# Side-chain swaps in a minibinder against DPCD

Target, protein DPCD from *Saimiri boliviensis boliviensis* (possibly a single domain): MAVTGWLESLRTAEKTALLQDGRRKVHYLFPDGKEMAEEYDEKTSELLVRKWRVKSALGAMGQWQLEVGEPASLGPGNLGPELIKESNANPIFMRKDTKMSFQWRIRNLPYPKDVYSVCVDQKERCIIVRTSNKKYYKKFSIPDLDRHQLPLDDTSLSFAHANCTLIISYQKPKEVVVAESELQKELKKVKTAHGNDGDCKTQ

Starting binder, 75 residues: QRRYRYTEQEIESELTALRYLVYEGAEEADLERRFRRLYQMIRVFAEQDPQAAAALMKEFEAILELWRRYRAARQ

Modelled complex:
Amino acid sequence: MAVTGWLESLRTAEKTALLQDGRRKVHYLFPDGKEMAEEYDEKTSELLVRKWRVKSALGAMGQWQLEVGEPASLGPGNLGPELIKESNANPIFMRKDTKMSFQWRIRNLPYPKDVYSVCVDQKERCIIVRTSNKKYYKKFSIPDLDRHQLPLDDTSLSFAHANCTLIISYQKPKEVVVAESELQKELKKVKTAHGNDGDCKTQ
Amino acid sequence: QRRYRYTEQEIESELTALRYLVYEGAEEADLERRFRRLYQMIRVFAEQDPQAAAALMKEFEAILELWRRYRAARQ
């Protein structure tokens, strides 16, 4: 199977890699100045974080925009979140893949399971989530399919609802699975720092 | 007195880690501590191998310049 143009783009980007806290962290600097940062579980190679940063129209550095991983809604400095009841009714959308599936979770969706509709819109190349009670609507794409120039296939889509969480899964095409496996082999070859700080020597 | 001797590999690893943290936008105080520590490590290493230390110092200065550029771009 031919390697996609996306995998070649990843290969040519300048990469800086760090092993820290059980994660392989990789920063990609692309020729056009776009940046991507990924974090993988070192043991399983599971993708935990993917985020993007581009410059604004005025040349200022933009903020990191999360594609994969836990939202920053609670923030790292929120040390007392257990005293804050889960009274936040706003749904929380996040992406967390498995090895064989793209997967999204929408938390704080309290409606009965029979009101949810998850379907493909081929014209806009997106997934649409809606409820029959009209209280929730979400539209999102699968950027990986666009980057690999692959079709959006409604037979790959499934969903389930439990514990106020809608879990949406889309089976990864073989081309994506192979490319991800190849990238992992390439990332192990990148000069990689170890993020320990126990060996500091001072004067 | 015994002194800890850093290897070139240890210093290169710290340089790479620092470059990553600059790109990611780690907290400024943490970056300042890491730059200061790494500078001292390279100076100690220079007693062992001045020519290799000079190459490492060039890389250190490039990362410091990268940090200055990234701070300026954040306004």

The site spans target strands bearing T16, L18, H27, E35, K51 and R53, and loops bearing M61, W64 and K191 to H194. The binder meets it mainly with helices 1 and 3. All structures and effects here are computed predictions, untested by experiment. Each trial applies one or two swaps to the template, the best design so far.

## Trial 1: Y70N and R74M

Together, Y70N and R74M in helix 3 are computed to be unfavorable. N70 still packs on target M61 but loses the tyrosine's hydrogen bond and packing with target E35. M74 removes a positive charge near target R53, but any relief apparently fails to cover that loss.

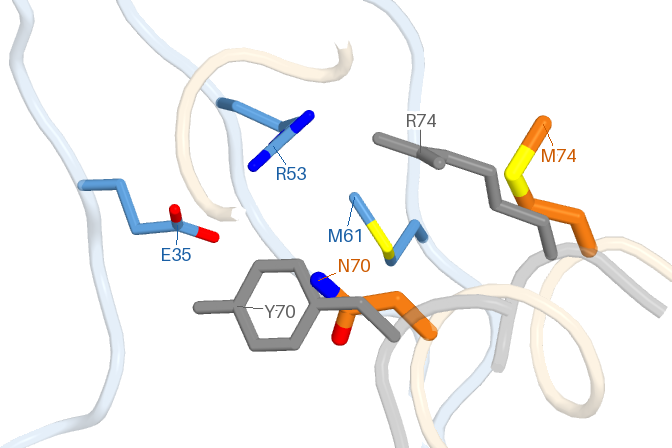
Y70N and R74M with target E35, R53 and M61; old side chains are gray, new ones orange and target residues blue. Only one of the repeated predictions is pictured each time, with dashes for its possible hydrogen bonds; the text goes by what most predictions agree on, which may be fewer bonds.

## Trial 2: S13N

S13N in helix 1 is predicted to be advantageous and enters the template. Asparagine keeps serine's hydrogen bond to the backbone of target H194 and adds packing on A193. The slightly larger polar group probably fits this loop more closely.

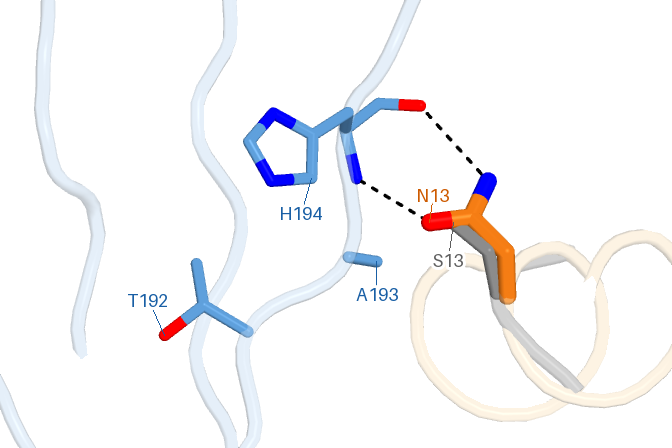
S13N with target T192, A193 and H194.

## Trial 3: Y23R and Y70W

Combining Y23R with Y70W is predicted to be severely damaging. R23 retains the contacts with target H27 and R53 and gains a salt bridge to E14. W70 packs on target E35 and M61 but loses the hydrogen bond to E35, while binder A73 stops packing on M61. Either aromatic replacement could be responsible.

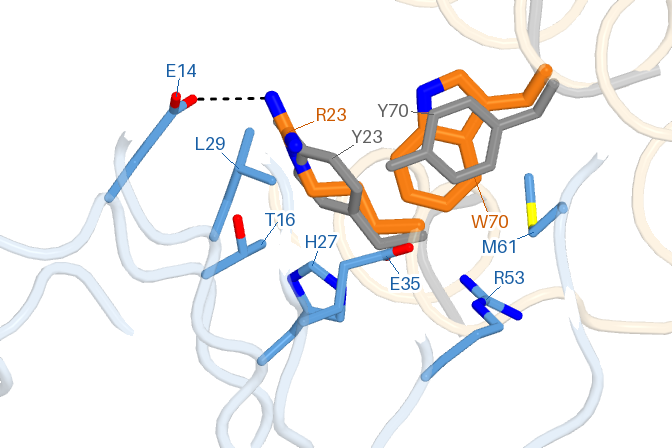
Y23R and Y70W with target E14, H27, E35, R53 and M61.

## Trial 4: A17V

A17V is computed to be neutral, leaving the template unchanged. Alanine in this helix 1 position only grazes target L18 and A193. Valine also brushes H194 and G195, probably too lightly to matter.

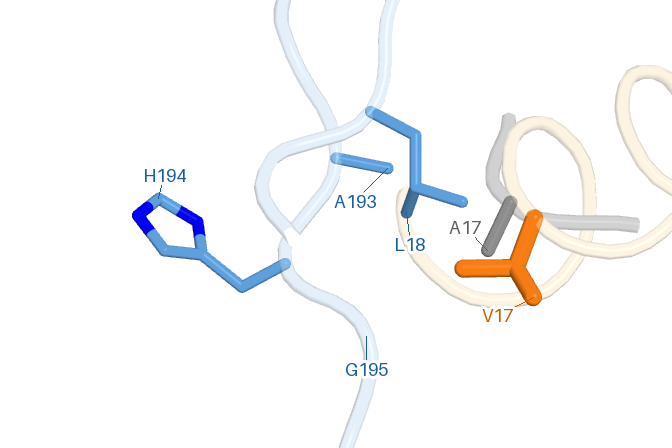
A17V with target L18, A193, H194 and G195.

## Trial 5: N13F and A73W

The N13F and A73W pair is computed to be strongly unfavorable. F13 packs on target L18 and A193 to G195 but cannot hydrogen-bond to H194. In helix 3, W73 adds packing on target K55 but loses the backbone hydrogen bond to M61. The binder shifts, suggesting that these rings do not fit the original arrangement.

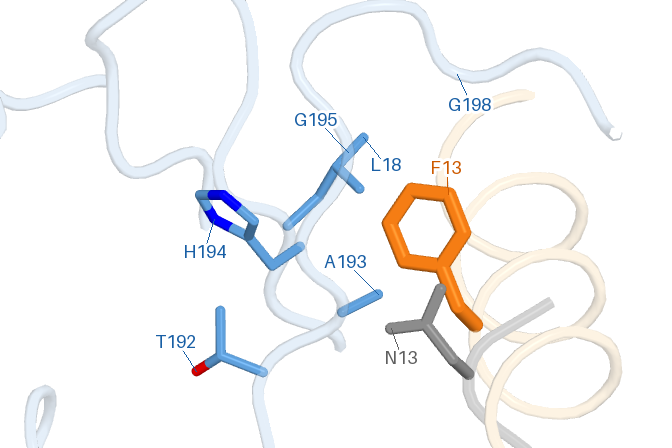
N13F with target L18, A193, H194 and G195.

## Trial 6: E12Y and A17G

E12Y with A17G is predicted to be highly damaging. Y12 packs on target K191, which the template's glutamate only skims, and G17 keeps alanine's faint contacts. The contacts do not explain the drop, though glycine may destabilize helix 1.

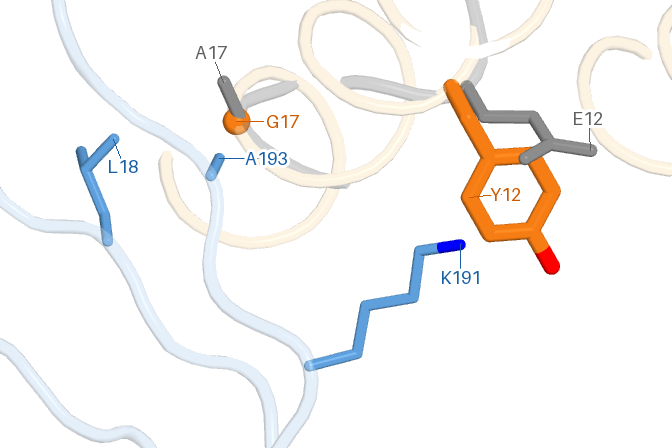
A17G and E12Y with target L18, K191 and A193.

## Trial 7: R19S

On its own, R19S is computed to be strongly unfavorable. The long arginine in helix 1 packs on target T16, which serine hardly reaches. Arginine's reach, its charge or both may matter here.

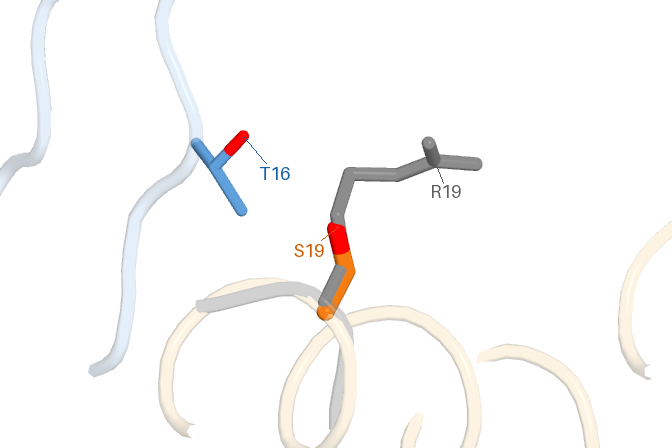
R19S with target T16.

## Trial 8: R19S and Y70W

Pairing R19S with Y70W is predicted to be severely damaging. S19 again largely loses target T16, W70 packs on M61 without engaging E35, and binder A73 loses its backbone bond to M61. Since R19S alone causes a large drop, tryptophan's share is unclear.

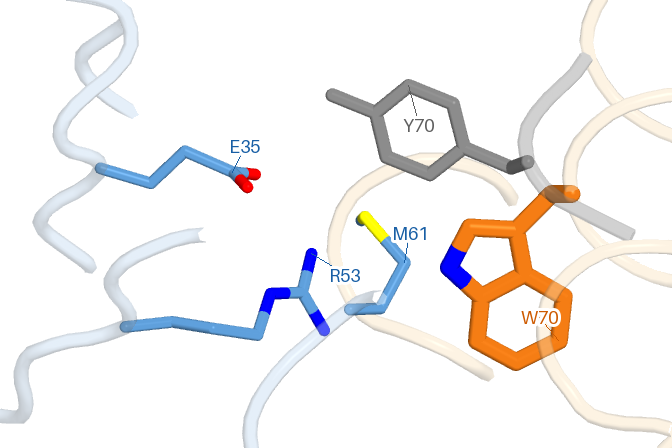
Y70W with target E35, R53 and M61.

## Trial 9: E24P and Y70Q

E24P plus Y70Q is computed to be highly unfavorable. E24 in helix 1 normally forms a salt bridge with target K51 and a backbone hydrogen bond with W64. Neither new residue holds a steady target contact, and the binder sits differently. Proline may distort the helix, while glutamine lacks tyrosine's packing ring.

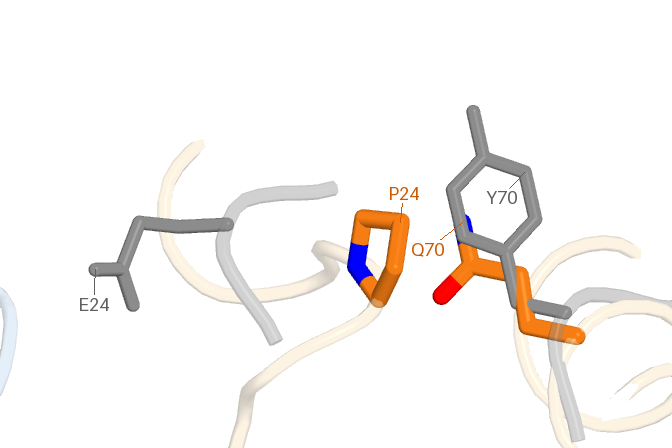
Y70Q and E24P, with the old binder overlaid on the new pose and no target residue close enough to draw.

## Trial 10: E12N and Y20H

The predicted effect of E12N with Y20H is severely damaging. Y20 in helix 1 packs across target T16, L18 and K25 to H27. Histidine keeps these contacts and adds hydrogen bonding to target T16, but binder E24 loses both K51 and W64, and N12 leaves K191. The smaller ring may seat the helix differently.

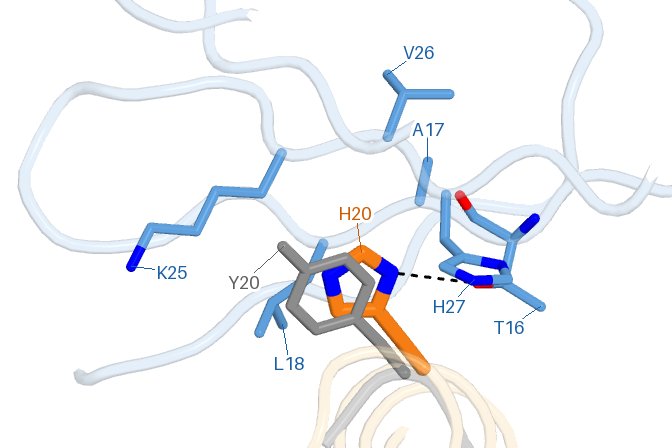
Y20H with target T16, A17, L18 and K25 to H27.

## Trial 11: A73L

A73L is predicted to be tolerated, without improving the template. Leucine preserves the packing and backbone hydrogen bond with target M61 and also reaches K55. There appears to be room here, but little reward for filling it.

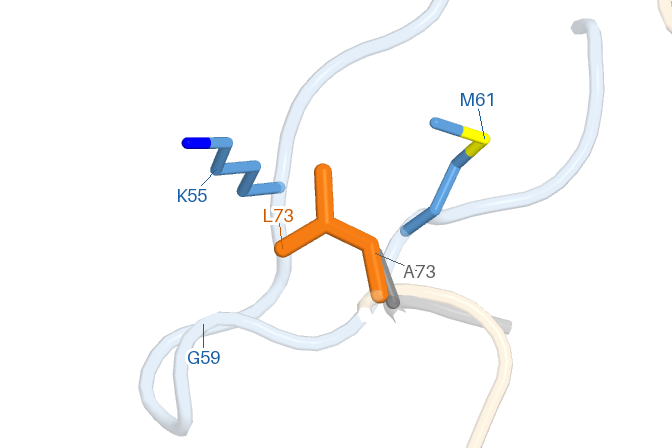
A73L with target K55, G59 and M61.

## Trial 12: E12D and E24D

Shortening two acids, E12D and E24D, is computed to be neutral, so the template stands. D12 forms a salt bridge with target K191, and D24 preserves the bonds to K51 and W64. The added charge pair may be too exposed to water to contribute much.

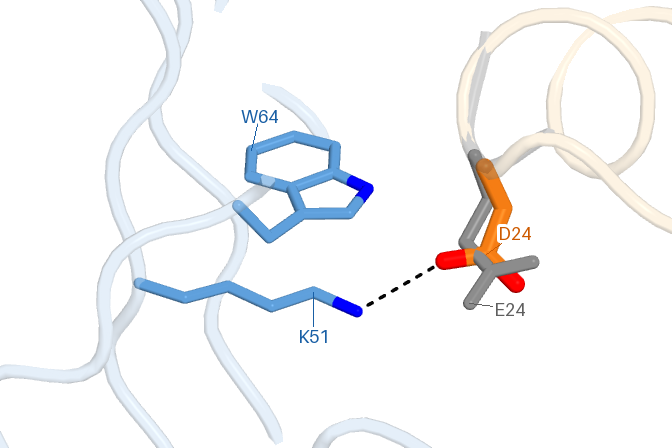
E24D with target K51 and W64.

## Trial 13: R19Q and R74K

Jointly, R19Q and R74K are predicted to be highly damaging. Q19 packs on target T16 and hydrogen-bonds to it, K74 loses arginine's slight contact with M61, and the binder shifts. These contacts do not explain so large a drop. Losing the charge at position 19 would fit both this result and R19S, but remains an inference.

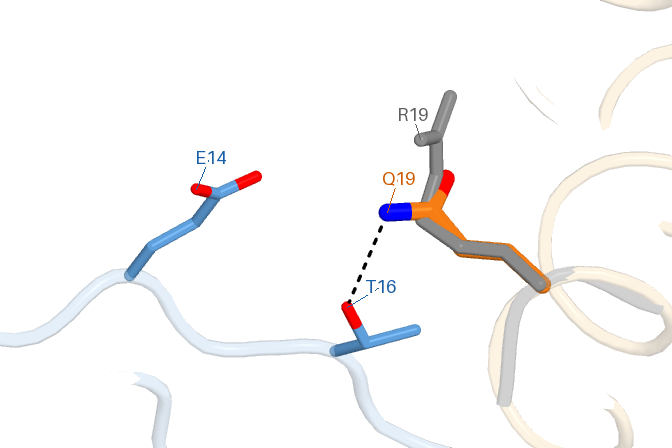
R19Q with target E14 and T16.

## Trial 14: L21V and Y23G

L21V and Y23G in helix 1 are together computed to be unfavorable. V21 loses a marginal contact with target L18. G23 keeps the backbone hydrogen bond to target R53 but has no ring to pack on H27. That loss, or glycine's flexibility, may outweigh a new salt bridge between binder R19 and target E14.

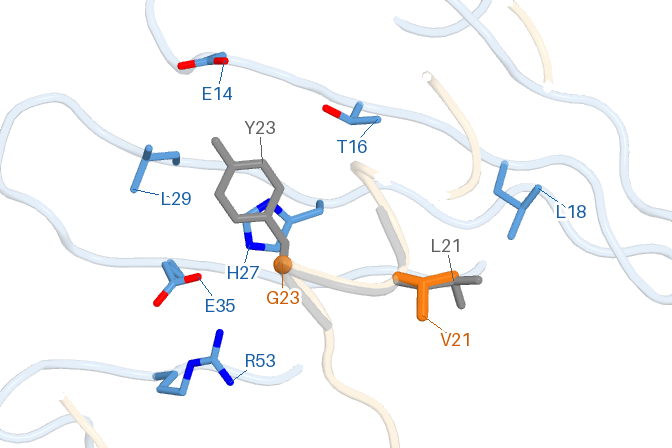
Y23G and L21V with target E14, L18, H27 and R53.

## Trial 15: Y20H and A73R

Y20H combined with A73R is computed to be strongly unfavorable. H20 again hydrogen-bonds to target T16 while binder E24 loses K51 and W64, a recurrence that implicates histidine. R73 also gives up target M61 and brings a positive charge near K55, where repulsion is likely.

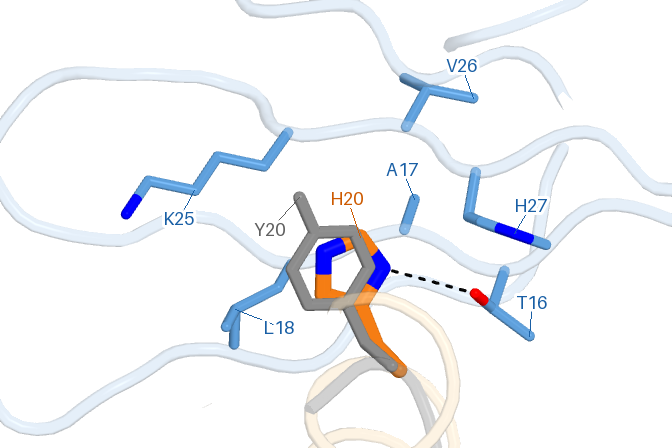
Y20H with target T16, L18 and K25 to H27.

## Trial 16: Y20F and A73V

The Y20F and A73V swaps are together predicted to be damaging. F20 packs on the same target residues as tyrosine, while V73 touches target M61 without the backbone hydrogen bond. Branched valine may suit the helix less well than alanine or leucine, although the missing tyrosine hydroxyl could also contribute.

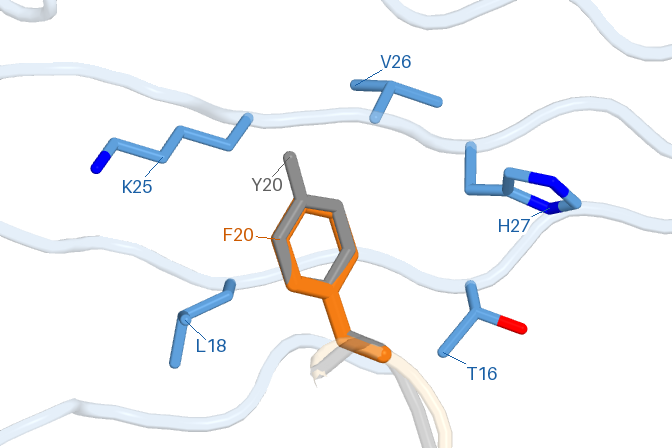
Y20F with target T16, L18 and K25 to H27.

## Trial 17: E10Q and E24M

E10Q with E24M is computed to be favorable, and both join the template. Position 10 in helix 1 has no steady target contact either way. M24 trades the K51 salt bridge and W64 backbone bond for packing on target A37 and W64, nonpolar partners that suit methionine. This is the likelier source of the gain, though neither swap is tried alone.

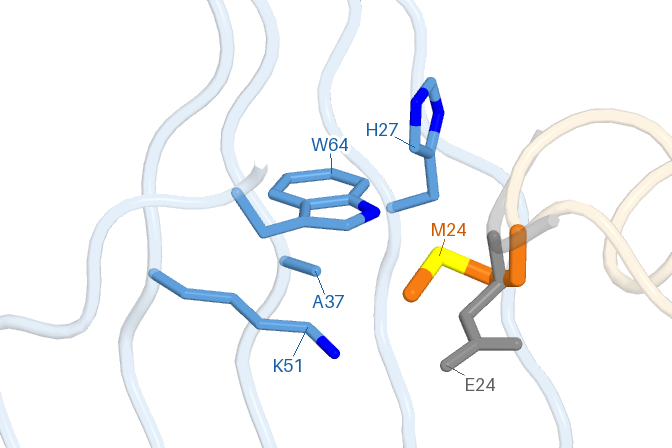
E24M with target H27, A37, K51 and W64.

## The final design

The best design carries E10Q, S13N and E24M. It is predicted to be far better than the start, with a confidently modelled interface.

Final sequence: QRRYRYTEQQIENELTALRYLVYMGAEEADLERRFRRLYQMIRVFAEQDPQAAAALMKEFEAILELWRRYRAARQ

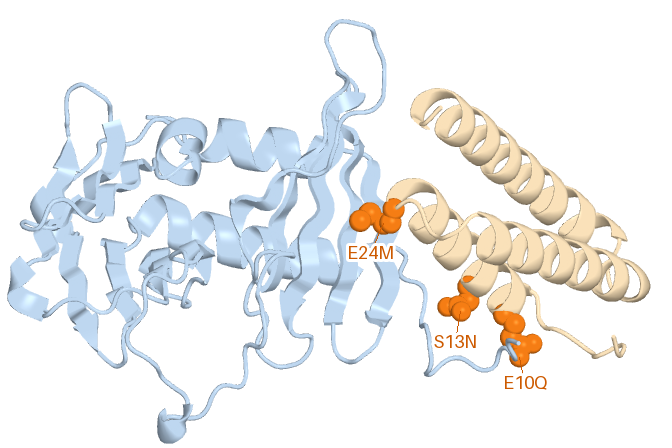
The final complex, with the target pale blue, the binder pale orange and side chains that differ from the start as orange spheres.

## What the target wants from a binder

Along helix 1, the predictions favor asparagine at 13, bonding to the backbone of target H194, and arginine at 19 against target T16. They also favor tyrosines at 20 and 23 over the target strands around H27, and methionine at 24 against target A37 and W64. In helix 3, they favor tyrosine at 70, engaging target E35 and M61, and alanine or leucine at 73, preserving the backbone bond to M61. Support for positions 20, 23, 24 and 70 comes only from paired swaps.

The predictions argue against serine at 19 and, less directly, against histidine at 20, large rings at 13 and 73, positive charge near target K55, and glycine or proline in helix 1. Extra peripheral contacts from positions 12, 17 and 73 bring no computed gain.